The binder covers a mixed surface of strands and loops on a bacterial DUF427 domain-containing protein: an aromatic patch rich in hydrogen-bonding groups, a loop with exposed backbone, and a nonpolar proline-phenylalanine pair. All structures and changes in binding here are computed, not measured.

Target: MTSSGHRITIEPADGPVRVVRDGEPVARTDRALALRETGCRVRLYLPPEDVRTDLLVPSERHTYCPFKGTASYWSLPGRPDAVWAYPDPKPEVASIAGYFCFYDEDED

Starting minibinder, 94 residues: QKIDYKKILNKLFESENLKLELSKKGRQEIIDFFEKIDKEFGKEFGYNVLIQLIDQVYKRDFLSEEELKNYIKAFFKHFYKEKYGKPPDEKFFQ

Predicted complex (target, then binder):
Amino acid sequence: MTSSGHRITIEPADGPVRVVRDGEPVARTDRALALRETGCRVRLYLPPEDVRTDLLVPSERHTYCPFKGTASYWSLPGRPDAVWAYPDPKPEVASIAGYFCFYDEDED
Amino acid sequence: QKIDYKKILNKLFESENLKLELSKKGRQEIIDFFEKIDKEFGKEFGYNVLIQLIDQVYKRDFLSEEELKNYIKAFFKHFYKEKYGKPPDEKFFQ
């Protein structure tokens, strides 16, 4: 319970998760974490061992979230800064440390 | 020299990265909020908050306009607390 009114919960996702970008399989996992925030639809965080990290190119981009900490970014082919993770997250969300989250496949 | 929050925020509101359509009233309330930050806490303070906020807004899929506004307030509270060691006066949010 928090007094702030902004709440984050993290639970195992309800089933297998696949990430495909431009027809290329990028990730497949039964161990994704579902992160829910007050007022938002769920975001899935995938363990790095189930992601094709050979496709990820590290970026110099970093952004700060006051609830999660500092995000690092990676690019996919043709998709700059399309993937993020929190290598050293704030304690409340420690379970997503190093897990990858992907921007939506389509921006139209 | 005054930051043109309307111009900057309209780009955010019209971005395809934001999957939420905002009313005219909601857009103006957000603009006013950032202008109020600068008035209360100093020139460009709101801009420094906004440039860090934009990516966080795009990463999220908000359920409604009201939830976006609530997130912006929560973001500002944490940003302020990290900088000044305490939350802003709750009257500011009135």

In the binder's helix 3, D55, Q56 and K59 gather around target T63. The following loop pairs its backbone with target G39 and R41, and helix 4 lies across target Y64, P66 and F67. Each variant is built on the reference, the best design so far, which is initially the starting sequence.

Were the binder to take on F75V+H78T, the predicted result would be a large loss of binding. In helix 4, F75 rests on target P66, and H78 on P66 and F67. The variant has no reliable placement on the target. Shorter, beta-branched side chains may cover this patch poorly or weaken the helix.

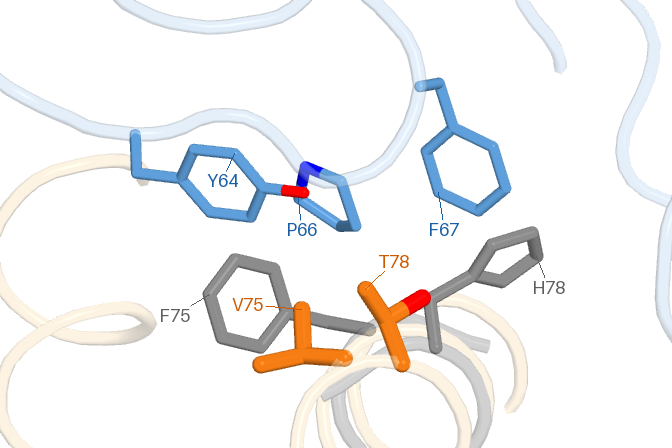
F75V+H78T, with old side chains in gray, new ones in orange, and target Y64, P66 and F67 in blue. Here and below, any dashes link polar atoms that lie close in one sampled model; the text goes by what most predictions agree on, which may be fewer bonds.

The binder is changed by Q56M+H78E, and what follows for modelled binding is severe impairment. Methionine cannot reproduce Q56's hydrogen bond to target T63, and glutamate brings a carboxylate toward nonpolar target P66 and F67. Either could matter, but the complex is too uncertain to tell.

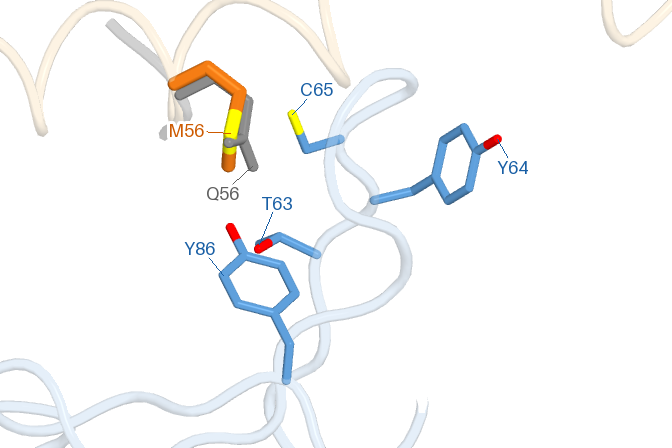
Q56M beside target T63, Y64, C65 and Y86.

Against the reference, the K59Q variant wins on predicted affinity. Glutamine keeps the hydrogen bonds to target R43, Y73 and Y86, gives up the one to T63 and adds one to W84. A neutral amide plausibly suits these aromatic surroundings better than a charge. Nearby, binder Q56 gains contacts with target Y64 and Y86. K59Q is carried forward.

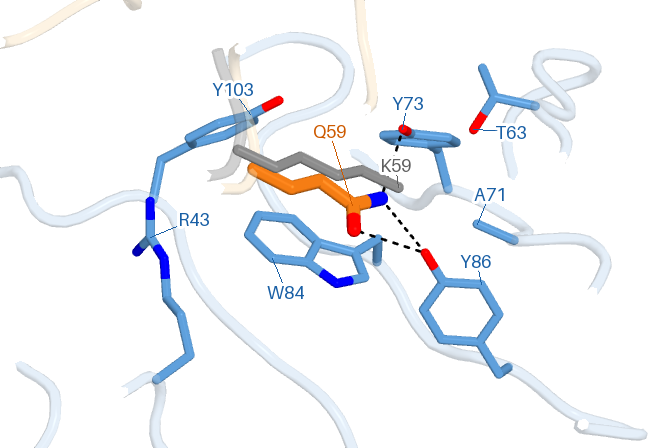
K59Q among target R43, T63, Y73, W84 and Y86.

Scoring Q59R+F75L suggests much poorer binding to the target. Arginine returns a charge to Q59's site by target Y73 and W84, while leucine replaces the ring on target P66. No dependable pose emerges, and the two effects cannot be separated.

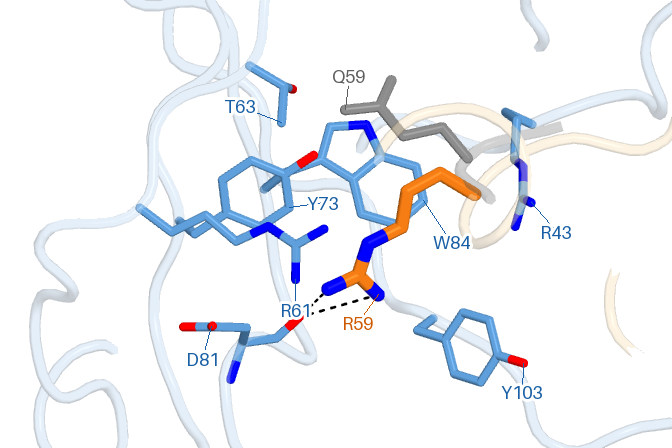
Q59R with target R43, Y73, W84 and Y103.

Taken alone, the F62S+H78S variant is expected to bind far less tightly than the reference. Binder F62 lies against target C40, and binder H78 now touches target S4 as well as P66 and F67. Serines would offer much less packing surface, which may be why the binder finds no clear position.

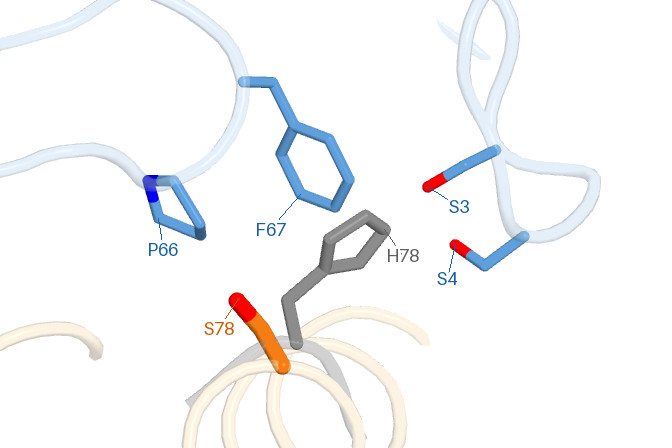
H78S, laid onto the earlier design's pose, near target S4, P66 and F67.

Let's talk about Q52V+H78K. It greatly helps predicted binding and becomes the reference. Valine packs against target Y64, which Q52 only grazed. Lysine loses the hydrogen bond to target S4 but stays on P66 and F67, presumably through its aliphatic stem. Binder Q56 also gains a hydrogen bond to the backbone of target Y64, and binder E82 a salt bridge to target K90. The credit belongs to the two mutations jointly.

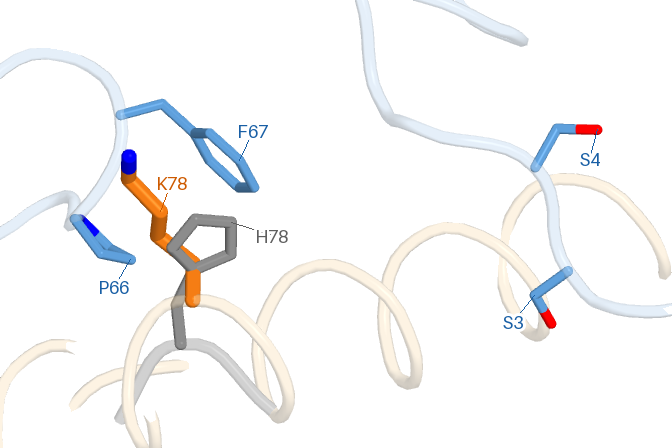
H78K near target S3, S4, P66 and F67.

Were the binder to take on V52Y+A74W, computed binding would fall sharply. Tyrosine still meets target Y64, and tryptophan extends A74's contact with target H6 to F67. However, binder K78 loses target F67, and binder Q56 loses its bond to the target backbone. The added bulk may displace useful neighbors.

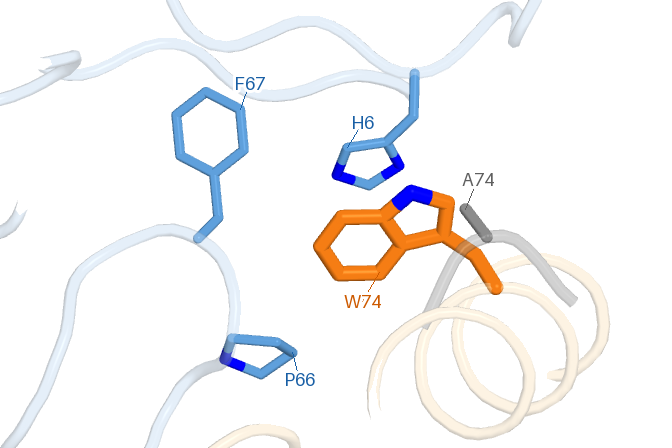
A74W with target H6, P66 and F67.

The binder is changed by V52Y+D55Q, and a steep decline in predicted binding follows. Position 52 stays on target Y64. Glutamine touches target R61 and T63 but lacks D55's salt bridge to R61. That is a plausible cost, though V52Y, shared with the previous variant, may contribute.

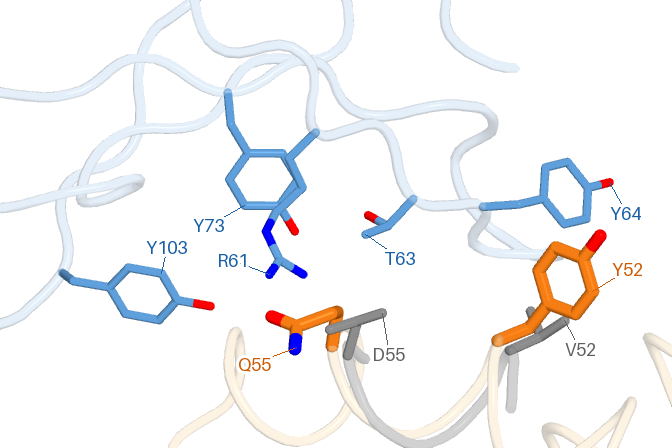
V52Y+D55Q beside target R61, T63 and Y64.

Against the reference, the F75Y variant loses heavily on modelled affinity. The ring remains on target P66, and its hydroxyl adds a hydrogen bond to the backbone of target Y64, so the contacts do not explain the loss. Burying a polar group may cost more than that bond returns.

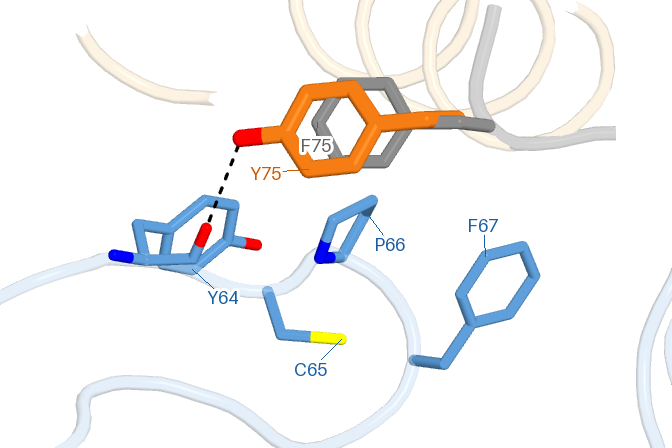
F75Y with target Y64, C65, P66 and F67.

Scoring V52E predicts far poorer binding. Glutamate hardly reaches target Y64, where valine packed, and binder Q56 also stops packing on that residue. This single mutation suggests that a carboxylate is a poor substitute for nonpolar surface beside the ring.

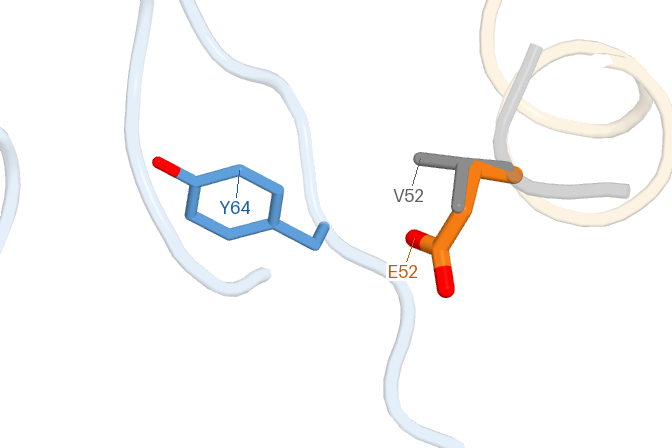
V52E beside target Y64.

On its own, the D55S+Q59M variant is predicted to bind much more weakly than the reference. It removes both the charge that pairs with target R61 and the amide that bonds to target Y73 and Y86. Losing both probably leaves helix 3 poorly anchored, though there is no trustworthy pose to inspect.

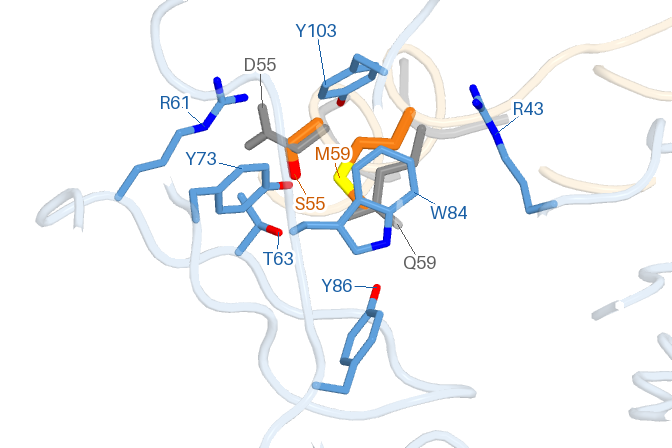
D55S+Q59M, laid onto the earlier design's pose, with target R61, Y73, W84 and Y86.

Let's talk about E82Y. It badly hurts computed binding. Binder E82 packs on and hydrogen-bonds to target Y64 while forming a salt bridge with target K90. Tyrosine merely brushes Y64, so the acid appears to secure this part of helix 4 in a way the ring cannot.

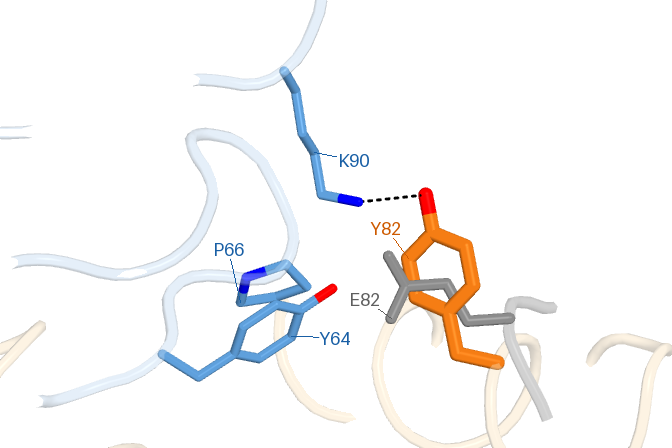
E82Y near target Y64, P66 and K90.

Were the binder to take on E67D+F75L, the predicted result would be improved binding, so both are carried forward. Aspartate stays against target G39 and leucine against P66. Elsewhere, binder Y58 gains packing on target R61 and Y73, while binder V52 loses its packing on target Y64. A small shift in seating may be responsible, and neither mutation is isolated. Leucine's acceptance here casts suspicion on arginine in Q59R+F75L, although the background differs.

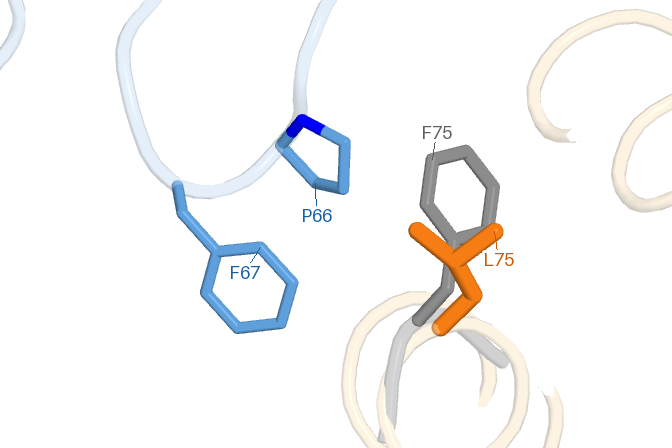
F75L beside target P66 and F67.

The binder is changed by Q59H+L63R, and modelled binding is strongly impaired, with no credible complex. Histidine may fail to match Q59's hydrogen bonds to target Y73, W84 and Y86. Binder L63 lies along target G39, C40 and R41, where arginine could be repelled by R41.

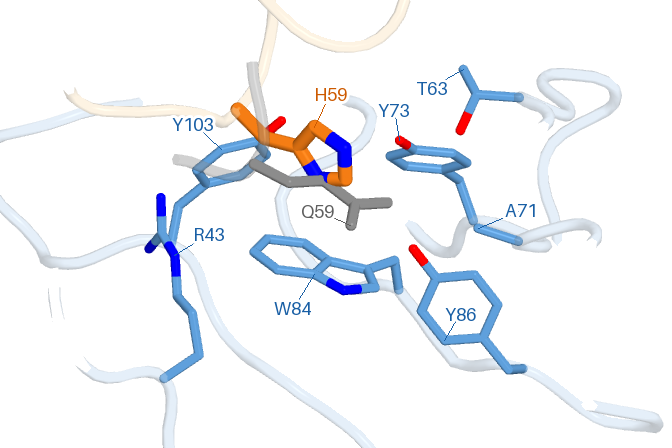
Q59H among target R43, Y73, W84 and Y86.

Against the reference, the E16Y+Y58F variant loses on predicted affinity. Either residue at binder position 16 only skims target Y103. Phenylalanine preserves Y58's packing on target R61, Y73, W84 and Y103 but drops its hydrogen bond to the backbone of target D81. The missing hydroxyl is the likelier cause, though it is not tested separately.

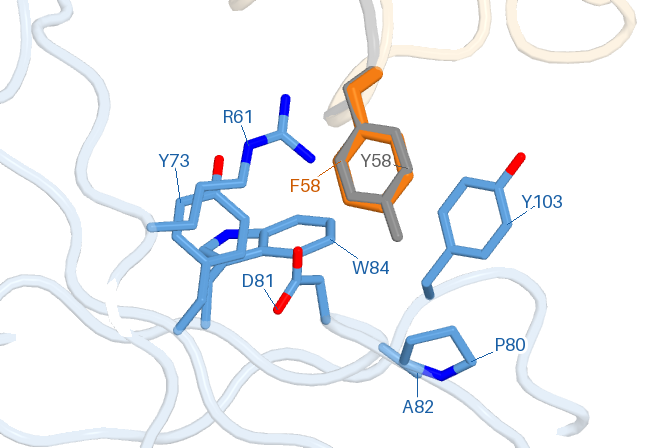
Y58F with target R61, Y73, D81, W84 and Y103.

Scoring Q59R+R60E predicts poorer binding. Arginine at 59 keeps several hydrogen bonds but loses the one to target W84 and sits close to positive target K68. Glutamate at 60 pairs with K68, yet turns the salt bridge with target E37 into a meeting of like charges. Binder D55 also loses its bridge to target R61. Together these costs seem to outweigh the new pairing.

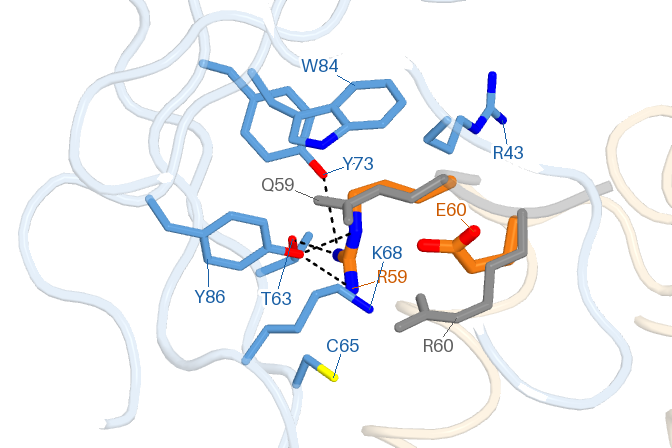
Q59R+R60E with target T63, K68, Y73, W84 and Y86.

The best design overall carries Q52V+K59Q+E67D+F75L+H78K. It ranks far above the start in predicted binding, and its interface is modelled with confidence.

Final sequence: QKIDYKKILNKLFESENLKLELSKKGRQEIIDFFEKIDKEFGKEFGYNVLIVLIDQVYQRDFLSEEDLKNYIKALFKKFYKEKYGKPPDEKFFQ

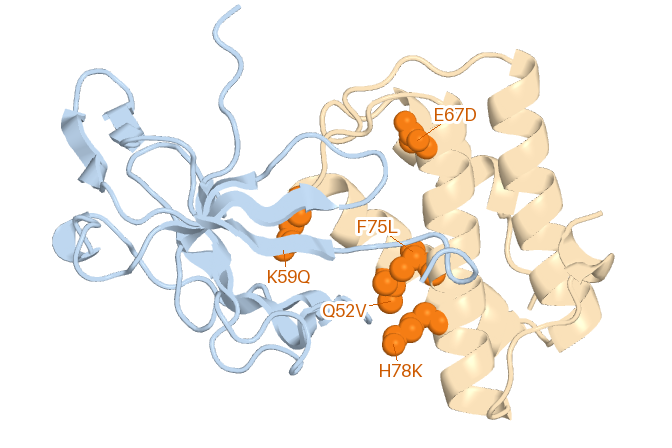
The final complex, with the target in pale blue, the binder in pale orange, and side chains that differ from the start as orange spheres.

The predictions favor a binder with well-matched polar groups on helix 3: a neutral amide at 59 for target Y73, W84 and Y86, an acid at 55 for target R61, and glutamine at 56 and tyrosine at 58 for the target backbone. In the loop, they favor keeping binder R60 opposite target E37, with binder D61, F62 and L63 along target G39 to R41. Around target Y64, P66 and F67, they favor a compact nonpolar residue at binder position 52, leucine or phenylalanine at 75, lysine's long stem at 78, and glutamate at 82 reaching target K90.

Single mutations argue against glutamate at binder position 52, lysine at 59, and tyrosine at 75 or 82. With less certainty, paired mutations argue against large rings at 52 and 74, short side chains at 62, 75 and 78, and replacing the acid at 55 or the amide at 59.